Researcher: The target is an RNase H type-1 domain-containing protein from the Patescibacteria group.

Target sequence: MENTITVFTDGGSRGNPGPAALGVAMGSPINKGFSKYLGKKTNNEAEYEAVIFALSKMKALLGSGKCKDINVLFKMDSDLAVNQLSGRWKIEGSTIVPLFVKIHNLRMNFGKVEFDHVPREQNKQADALVNQELDKHTEEGTLFSL

Starting antibody Fv, with heavy (H:) and light (L:) chains each numbered sequentially: VH: EVQLVESGGGLVKPGGSLKLSCTASGFTFSDYSMSWVRQTPEKRLEWVAFIKYDGSSTYYPDTVKGRFTISRDNAENTLYLQMSSLKSEDTAIYYCARDYNSGLDYWGLGTTLTVSS VL: DIQMTQSPSSLSASLGGRVTITCKASQDIEGLLAWYQHKPGKGPRLLIHYGDKLAPGIPSRFSGSGSGRDYSFSISNLEPEDVATYYCLQNLINKSFGAGTKLELK

The two are predicted to dock like this:
């Protein structure tokens, strides 16, 4: 078995744009979940920020030297993000292009970095982390986007 | 085969209320976000509501914000649109549509709301 | 608010011919542009998404192109069943439709 870490990511907003968060569930050997509030973002921005966070966090946890020997398999429920990050669809726009470039630079610290689409049923942990983070920063029924 | 069936349209006086329903089949309803879109008598299409697949997020254009409420019951595979403070401008054919990353990939046949004195 | 300007409002063309419809967005929509066919008594049908990707089951005589703010949709080898109204949709910030283009055969 190759040194591959499977990472489930999700990003989401309440509104598009609106209050947004990311959720990251890292598999063996890390076996940890993470979340982060992003402020006002679109859904697609939040999806990209989750990948950026995951790569940055793995580098911090494992150390730069070890990451070169590690492959990363992302599992995501966004068909758009997976197709863009896998090179099947073009990348456009002043908002997404900088995030794509940041992911390009971060993945240089690792072996192979690949992206697979999964149904939402297979991404429940990452989705729950997103919702938990958003719940901390918004009250149910509030007008957060003041 | 994906199917979306709207119901609940009718004739309502200005200021009235009405609740639309949309029953989904042929796909895992709880995996997909949903939208309501209306077609005006002038044949314009207007998006009026969005709800995330788990119901955790809803949003609306300013034209209906505060008057329309989208909701879903994932156990019953049903989408709802509660409309209140109805105006003549709300007269339209209302479609439910499955909201997927790149657009609205499946639509129902629509249900008609007429708001008239 | 992203406004979509769709041109022309109507077209008349011959069977077997080719037509082109354009949509211009008020700002860059990052390729998040879809095209729909709408016939009376039916729900709209997705033809093209993400600017140029055919939806499942849609014949290749339908095509899309464009980027940024400027998008085009074309039908080649026009058939009688292509008589319909066509709409573009941006899906970057909320959703906005073009005003529609009614296609008729001569």
């Amino acid at each position: 078995m190759e040194n591959t870490i499977t990472v489930f990511t999700d990003g989401g907003s309440r509104g598009n744009p609106g209050p947004a968060a990311l959720g990251v569930a890292m598999g063996s050997p890390i076996n940890k979940g993470f979340s982060k509030y992003l402020g006002k973002k679109t859904n697609n921005e939040a999806e990209y920020e989750a990948v950026i966070f995951a790569l940055s966090k793995m580098k911090a946890l494992l150390g730069s030297g070890k990451c070169k020997d590690i492959n990363v398999l992302f599992k995501m429920d966004s068909d758009l993000a997976v197709n863009q990050l896998s090179g099947r669809w073009k990348i456009e726009g002043s908002t997404i292009v900088p995030l794509f470039v940041k992911i390009h630079n971060l993945r240089m610290n690792f072996g192979k970095v690949e992206f697979d689409h999964v149904p939402r049923e297979q991404n429940k942990q990452a989705d729950a982390l997103v919702n938990q983070e958003l719940d901390k920063h918004t009250e149910e029924g509030t007008l957060f986007s003041l | 085969e994906v199917q979306l069936v709207e119901s609940g349209g009718g004739l309502v006086k200005p200021g009235g209320s009405l609740k639309l329903s949309c029953t989904a089949s042929g796909f895992t309803f709880s995996d997909y976000s949903m939208s309501w879109v209306r077609q005006t008598p002038e044949k314009r299409l207007e998006w009026v509501a969005f709800i995330k697949y788990d119901g955790s997020s809803t949003y609306y254009p300013d034209t209906v914000k505060g008057r329309f409420t989208i909701s879903r019951d994932n156990a019953e595979n049903t989408l709802y649109l509660q409309m209140s403070s109805l105006k003549s401008e709300d007269t339209a054919i209302y479609y439910c549509a499955r909201d997927y990353n790149s657009g609205l990939d499946y639509w129902g046949l629509g249900t008609t709301l007429t708001v008239s004195s | 608010d992203i406004q979509m300007t769709q041109s022309p409002s109507s077209l008349s063309a011959s069977l077997g011919g080719r037509v082109t419809i354009t949509c211009k967005a008020s700002q860059d929509i990052e390729g998040l542009l879809a095209w729909y066919q709408h016939k009376p008594g039916k729900g709209p049908r997705l033809l093209i998404h993400y600017g140029d990707k055919l939806a499942p089951g849609i014949p290749s005589r339908f095509s899309g192109s464009g980027s940024g703010r400027d998008y085009s949709f074309s039908i080649s080898n026009l058939e009688p069943e292509d008589v319909a109204t066509y709409y573009c949709l941006q899906n970057l910030i909320n959703k906005s439709f073009g005003a529609g283009t009614k296609l008729e055969l001569k």

Modeller: All structures and binding outcomes here are computed predictions, and none is an assay measurement.

Researcher: Would H:Tyr53Gln with L:Tyr50Asp help or hurt the interaction?

Modeller: Hurt, and badly, the prediction says. In the starting design, H:Tyr53 in CDR-H2 rests against the target's Arg120 and Asp127 and hydrogen-bonds to Asp127. L:Tyr50 in CDR-L2 lies against target Leu80 and Trp89 and bonds to Gln84 and the Lys90 backbone. With both rings gone, the candidate has no reliable placement, and the blame can't be divided.

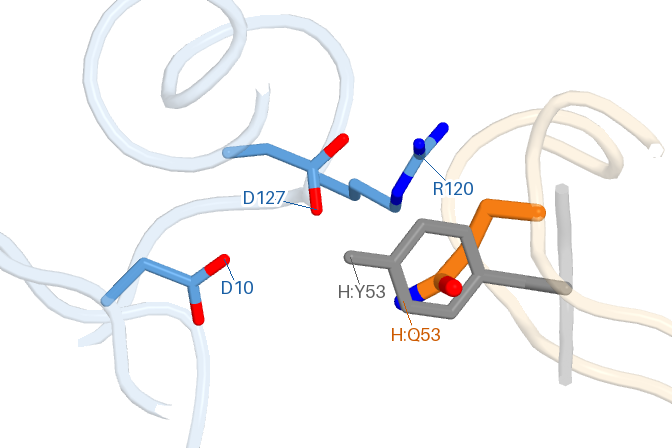
H:Tyr53Gln near target Asp10, Arg120 and Asp127, with the old side chain gray, the new one orange and target residues blue. Only one of the repeated predictions is pictured each time, with dashes for its possible hydrogen bonds; the text counts only contacts that most of the models share.

Researcher: How do H:Tyr53Asn and L:Leu92Ile affect the favourability of binding?

Modeller: It is predicted to go down. H:Asn53 only grazes Arg120 and loses Asp127, although H:Ser33 and H:Lys52 pick up polar contacts with those target residues. In CDR-L3, L:Ile92 keeps the backbone bond to target Asn16. The missing ring is the likelier cause, though these swaps aren't separated.

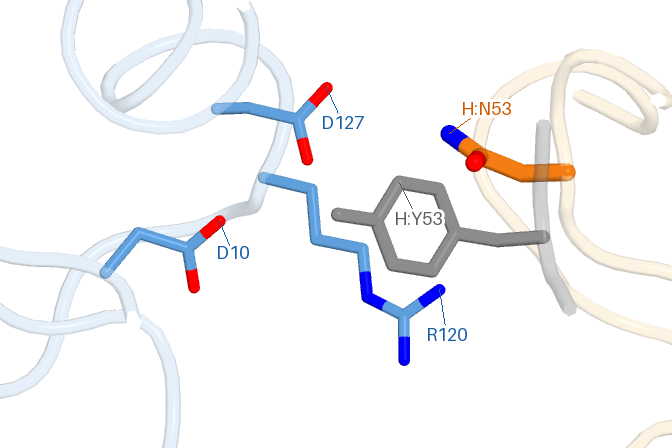
H:Tyr53Asn beside target Asp10, Arg120 and Asp127.

Researcher: Does L:Ile93Tyr leave affinity intact?

Modeller: Yes, predicted affinity is about the same. In CDR-L3, the isoleucine only brushes target Asn16 and Pro17, while tyrosine settles against Pro17 and Thr42. Aromatic rings often pack well on proline, but this brings no clear gain, so the starting design remains the running best.

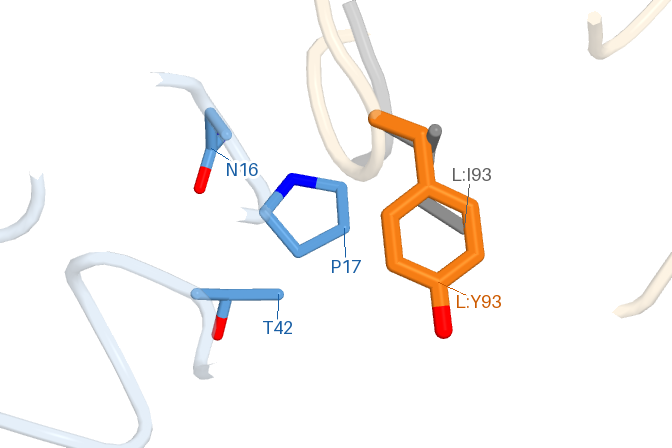
L:Ile93Tyr with target Asn16, Pro17 and Thr42.

Researcher: Do H:Tyr53Arg and H:Tyr59Phe weaken or strengthen the grip?

Modeller: They weaken the modelled grip. H:Arg53 forms a salt bridge with target Asp77, but gives up Asp127 and presses its positive charge against Arg120, which may repel it. H:Asp31 also loses its backbone bond to Arg120. H:Phe59, in CDR-H2, sits against target Gly15 just as the tyrosine does.

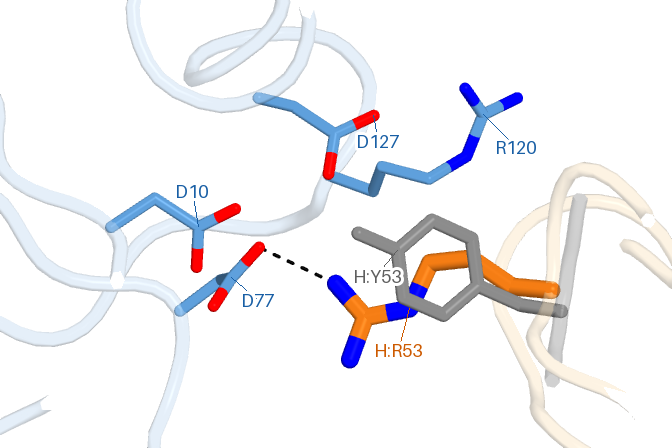
H:Tyr53Arg among target Asp10, Asp77, Arg120 and Asp127.

Researcher: Could H:Tyr59Asp with L:Ile93Tyr weaken the interaction?

Modeller: Unlikely; the prediction is that it strengthens, making this the running best. L:Tyr93 again meets Pro17 and Thr42, while H:Asp59 trades packing on Gly15 for faint contact with Gly15 and Asn16. Since L:Ile93Tyr alone is neutral, the aspartate or the pairing probably matters. The contacts don't show why, and H:Lys52 even ends up near the target's like-charged Arg14.

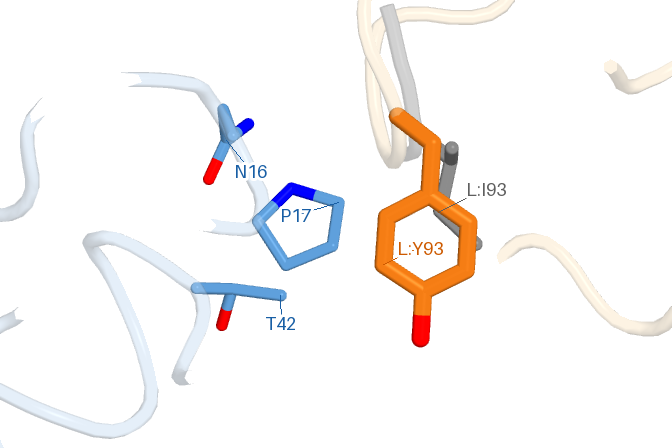
L:Ile93Tyr against target Asn16, Pro17 and Thr42.

Researcher: Does adding H:Asp54Asn, L:Tyr50Val and L:Asn91Gly enhance binding?

Modeller: Yes, predicted binding improves, and all three join the running best. H:Asn54, in CDR-H2, keeps the hydrogen bond to target Asn131 while shedding a negative charge near Asp127, which plausibly eases repulsion. L:Val50 retains only the Trp89 packing, and position L:91 skims Asn16 with either residue. Elsewhere, H:Lys52 loses its proximity to Arg14 and bonds to target Asn43, H:Asp31 bonds to the target's Glu121 backbone, and H:Tyr100 gains packing on target Asp79. No single swap can take the credit.

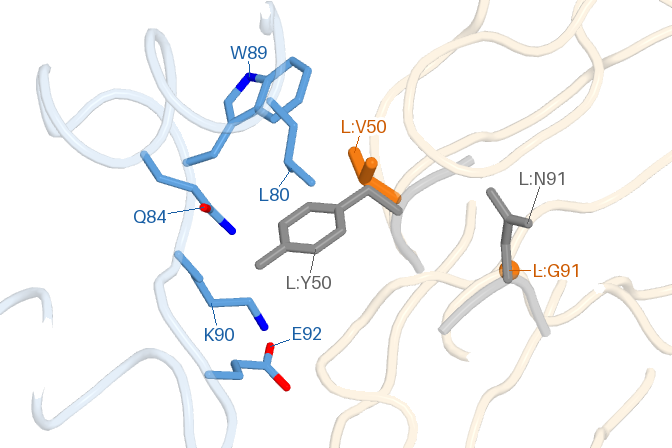
L:Tyr50Val and L:Asn91Gly with target Leu80, Gln84, Trp89, Lys90 and Glu92.

Researcher: Would H:Asn101Ser with L:Lys53Phe help or hurt?

Modeller: A large loss is predicted. In the running best, H:Asn101 in CDR-H3 hydrogen-bonds to Asp79 and the Leu80 backbone and lies against Trp89, which L:Lys53 in CDR-L2 also touches. Serine may be too short to replace that amide, but the candidate's placement is too uncertain to say, and either swap could be responsible.

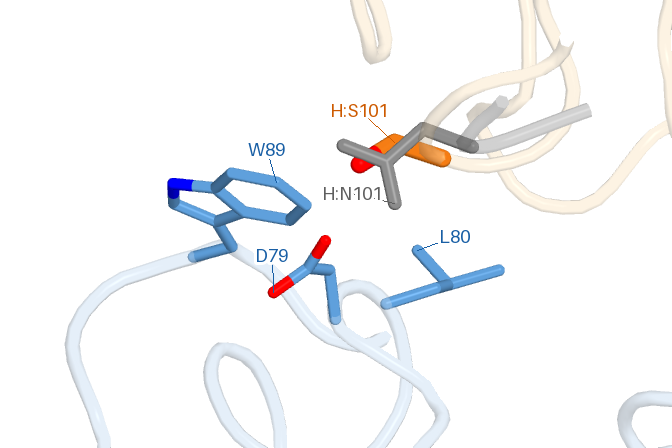
H:Asn101Ser near target Asp79, Leu80 and Trp89.

Researcher: What happens to the favourability of binding with H:Lys52Ser, H:Ser56Gly and L:Lys53Gln?

Modeller: It falls sharply in the prediction. H:Lys52 reaches from CDR-H2 to Asn43 and the target's Ser13 backbone, whereas serine holds no lasting contact, probably for lack of length. H:Gly56 keeps a light touch on Arg14 but not Asn131, and H:Asn54 loses its Asn131 bond. L:Gln53 stays against Trp89 and adds a hydrogen bond there, so suspicion falls mainly on the heavy-chain swaps.

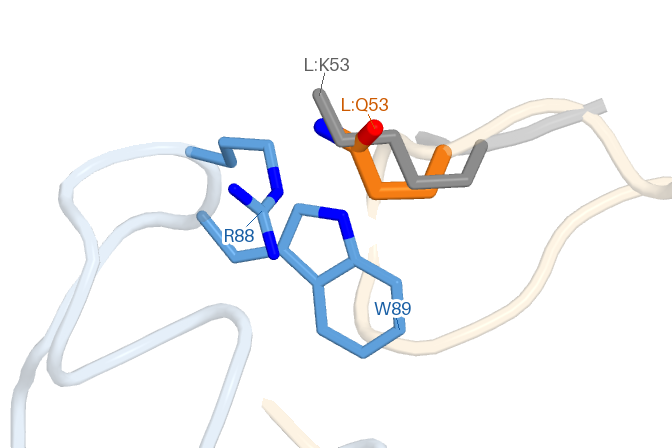
L:Lys53Gln beside target Arg88 and Trp89.

Researcher: Is affinity preserved with H:Asp31Lys and L:Gly31Asp?

Modeller: No, computed affinity drops steeply. In CDR-H1, H:Lys31 removes a like-charge pairing with Glu121 and packs against it, but loses the Glu121 backbone bond and the Arg120 packing. In CDR-L1, L:Asp31 gains a salt bridge to Lys90 while bringing negative charge near target Glu92, which the glycine merely brushes. That loop gains bonds to target Ser94 and Thr95, but H:Tyr53 and H:Asn54 let go of Asn131, and H:Asn101 of the Leu80 backbone. The new contacts seem to come at the heavy chain's expense.

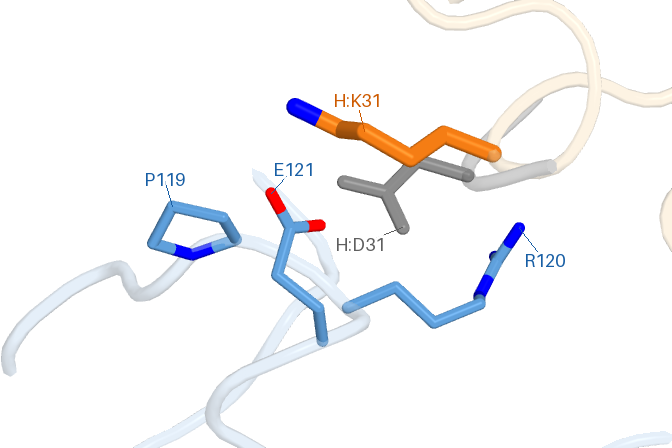
H:Asp31Lys with target Pro119, Arg120 and Glu121.

Researcher: Does L:Leu32Val weaken or strengthen the grip?

Modeller: It greatly weakens the predicted grip. L:Leu32 in CDR-L1 makes a hydrophobic contact with Leu80 that valine, a carbon shorter, doesn't sustain. H:Lys52 also loses Ser13 and Asn43, and H:Asp31 loses the Glu121 backbone, despite new bonds to Asp127, Asn131 and Thr95 elsewhere. I infer that the leucine helps seat the whole Fv.

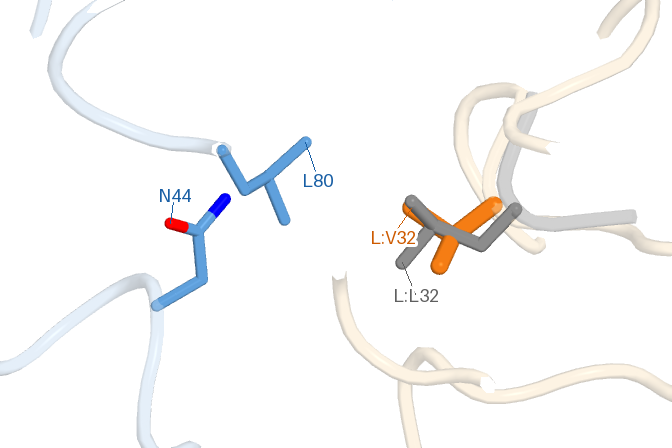
L:Leu32Val near target Asn44 and Leu80.

Researcher: Could H:Ser102Asn weaken the interaction?

Modeller: Unlikely; it is expected to strengthen it, and this candidate becomes the running best. The CDR-H3 serine only skims target Asn44 and Leu80, while asparagine hydrogen-bonds to Asn44, presumably because its longer amide spans the gap. H:Thr28 also gains a bond to Glu121 and L:Tyr93 packs against Asn16, though L:Glu30 loses its bond to Thr95.

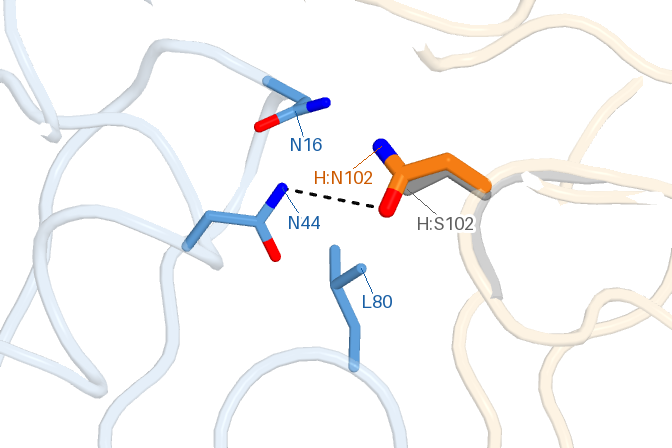
H:Ser102Asn with target Asn16, Asn44 and Leu80.

Researcher: Do H:Asn101Tyr and L:His49Met enhance binding?

Modeller: No, they greatly reduce predicted binding. H:Tyr101 leans on Asp79 but loses the asparagine's hydrogen bonds and its Trp89 contact. The framework residue L:Met49 touches Trp89 as histidine does. The H:Thr28 bond to Glu121 and the L:Tyr93 packing on Asn16 also disappear. Position H:101 seems to suit a compact amide, though this swap isn't isolated.

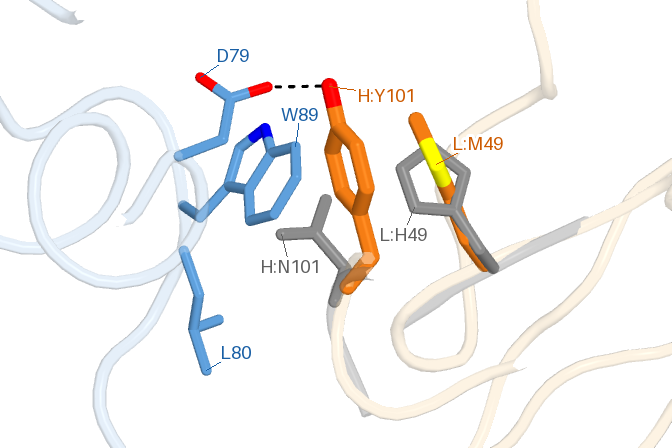
H:Asn101Tyr and L:His49Met around target Asp79, Leu80 and Trp89.

Researcher: Would H:Tyr53Trp, H:Ser57Lys and L:Leu32Phe help or hurt?

Modeller: They hurt severely in the prediction, with no dependable arrangement of the complex. In the running best, H:Tyr53 bonds to Asp127 and Asn131, H:Ser57 in CDR-H2 lies against Arg14, and L:Leu32 meets Leu80. Tryptophan lacks the hydroxyl, lysine could repel Arg14, and phenylalanine could crowd Leu80, but these are only possibilities.

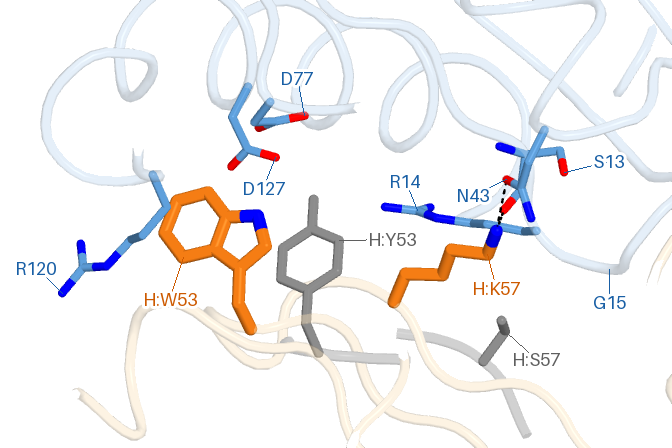
H:Tyr53Trp and H:Ser57Lys with target Ser13, Arg14, Gly15, Asn43, Asp77, Arg120 and Asp127.

Researcher: How do H:Asp31Tyr, H:Tyr53Met and L:Glu30Tyr affect the favourability of binding?

Modeller: It is predicted to go far down. The heavy-chain swaps change two residues that hold Arg120, and methionine can't reproduce tyrosine's bonds to Asp127 and Asn131. L:Glu30, in CDR-L1, rests on target Gly93 in the running best. The candidate has no trustworthy docked position, so the new contacts and each swap's share are unknown.

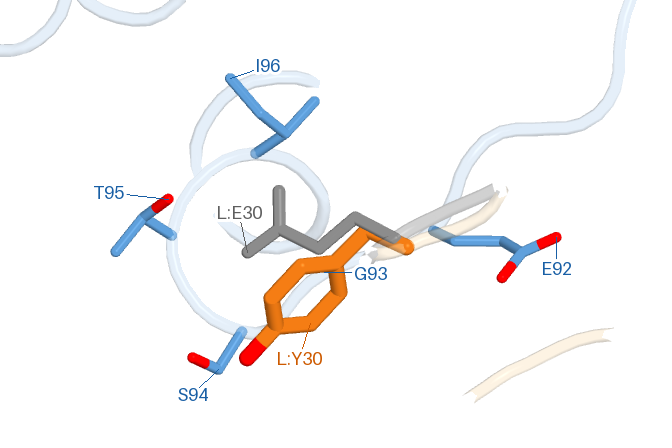
L:Glu30Tyr, overlaid on the earlier design's pose, near target Glu92, Gly93, Ser94, Thr95 and Ile96.

Researcher: Does H:Tyr53Arg by itself leave affinity intact?

Modeller: No, predicted affinity drops a long way. Arginine forms salt bridges with target Asp10 and Asp77, but again sits against the positive Arg120 and forfeits the bonds to Asp127 and Asn131. H:Thr28 and H:Asp31 lose their bonds to Glu121, and H:Asn54 its bond to Asn131, while the light chain gains bonds to Thr95 and Asn16. This isolated swap suggests that the tyrosine's ring and hydroxyl are worth more here than salt bridges.

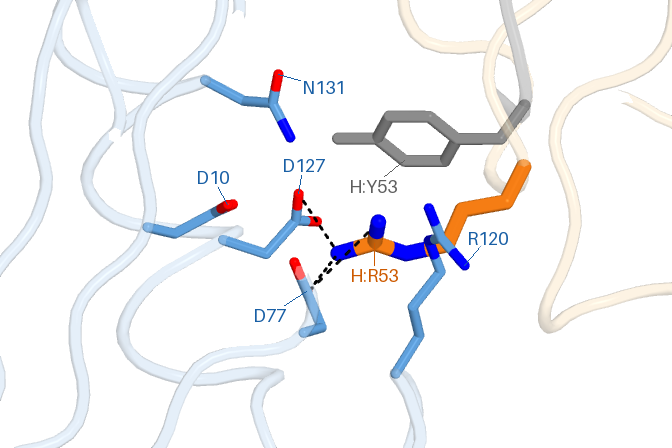
H:Tyr53Arg among target Asp10, Asp77, Arg120, Asp127 and Asn131.

Researcher: Does L:Lys53Met weaken or strengthen the grip?

Modeller: It weakens the modelled grip, so the running best stands. Methionine lies against Trp89 just as lysine does, while L:Glu30 regains Thr95 and L:Tyr93 loses its Asn16 packing. A positive charge near the tryptophan ring might be useful, but the contacts don't settle that.

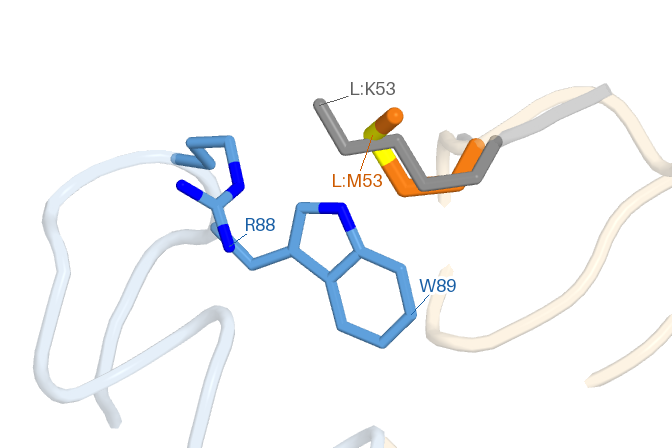
L:Lys53Met beside target Arg88 and Trp89.

Researcher: Which design is best overall?

Modeller: The one carrying H:Asp54Asn, H:Tyr59Asp, H:Ser102Asn, L:Tyr50Val, L:Asn91Gly and L:Ile93Tyr. It is predicted to bind far better than the start, with a confidently modelled interface.

Its sequence is: VH: EVQLVESGGGLVKPGGSLKLSCTASGFTFSDYSMSWVRQTPEKRLEWVAFIKYNGSSTDYPDTVKGRFTISRDNAENTLYLQMSSLKSEDTAIYYCARDYNNGLDYWGLGTTLTVSS VL: DIQMTQSPSSLSASLGGRVTITCKASQDIEGLLAWYQHKPGKGPRLLIHVGDKLAPGIPSRFSGSGSGRDYSFSISNLEPEDVATYYCLQGLYNKSFGAGTKLELK

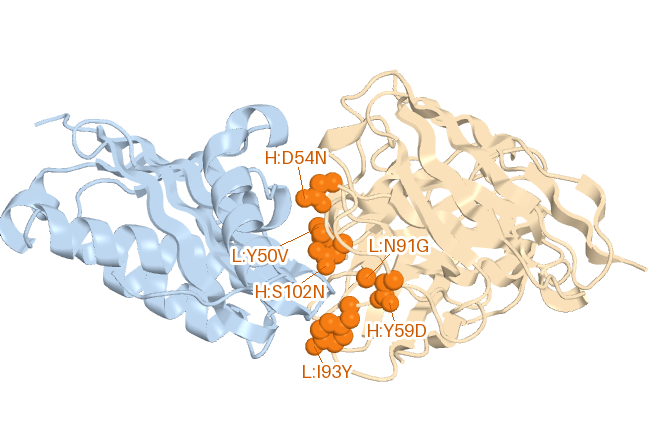
The whole final complex, with the target pale blue, the binder pale orange and side chains that differ from the start as orange spheres.

Researcher: What does this target want from a binder?

Modeller: Around the target's Arg120, Asp127 and Asn131, the predictions favor tyrosine at H:53, with a neutral amide at H:54 and with H:Thr28 and H:Asp31 bonding to Glu121. They favor a long hydrogen-bond donor at H:52 for the Ser13 backbone, and serines at H:56 and H:57 along Arg14. In CDR-H3, they favor H:Tyr100 on Asp79 and asparagines at H:101 and H:102 for Asp79, the Leu80 backbone and Asn44.

On the light chain, they favor leucine at L:32 against the target's Leu80, and L:His49, L:Val50 and L:Lys53 around Trp89. L:Tyr93 covers Asn16, Pro17 and Thr42, though it brings no clear gain alone. The strongest support comes from the single swaps at H:53, H:102, L:32 and L:53.

The predictions argue against replacing H:Tyr53, shortening L:Leu32 or putting methionine at L:53, and less conclusively against changing H:Asp31, H:Lys52 or H:Asn101. They also disfavor gaining a salt bridge at the cost of established packing and hydrogen bonds.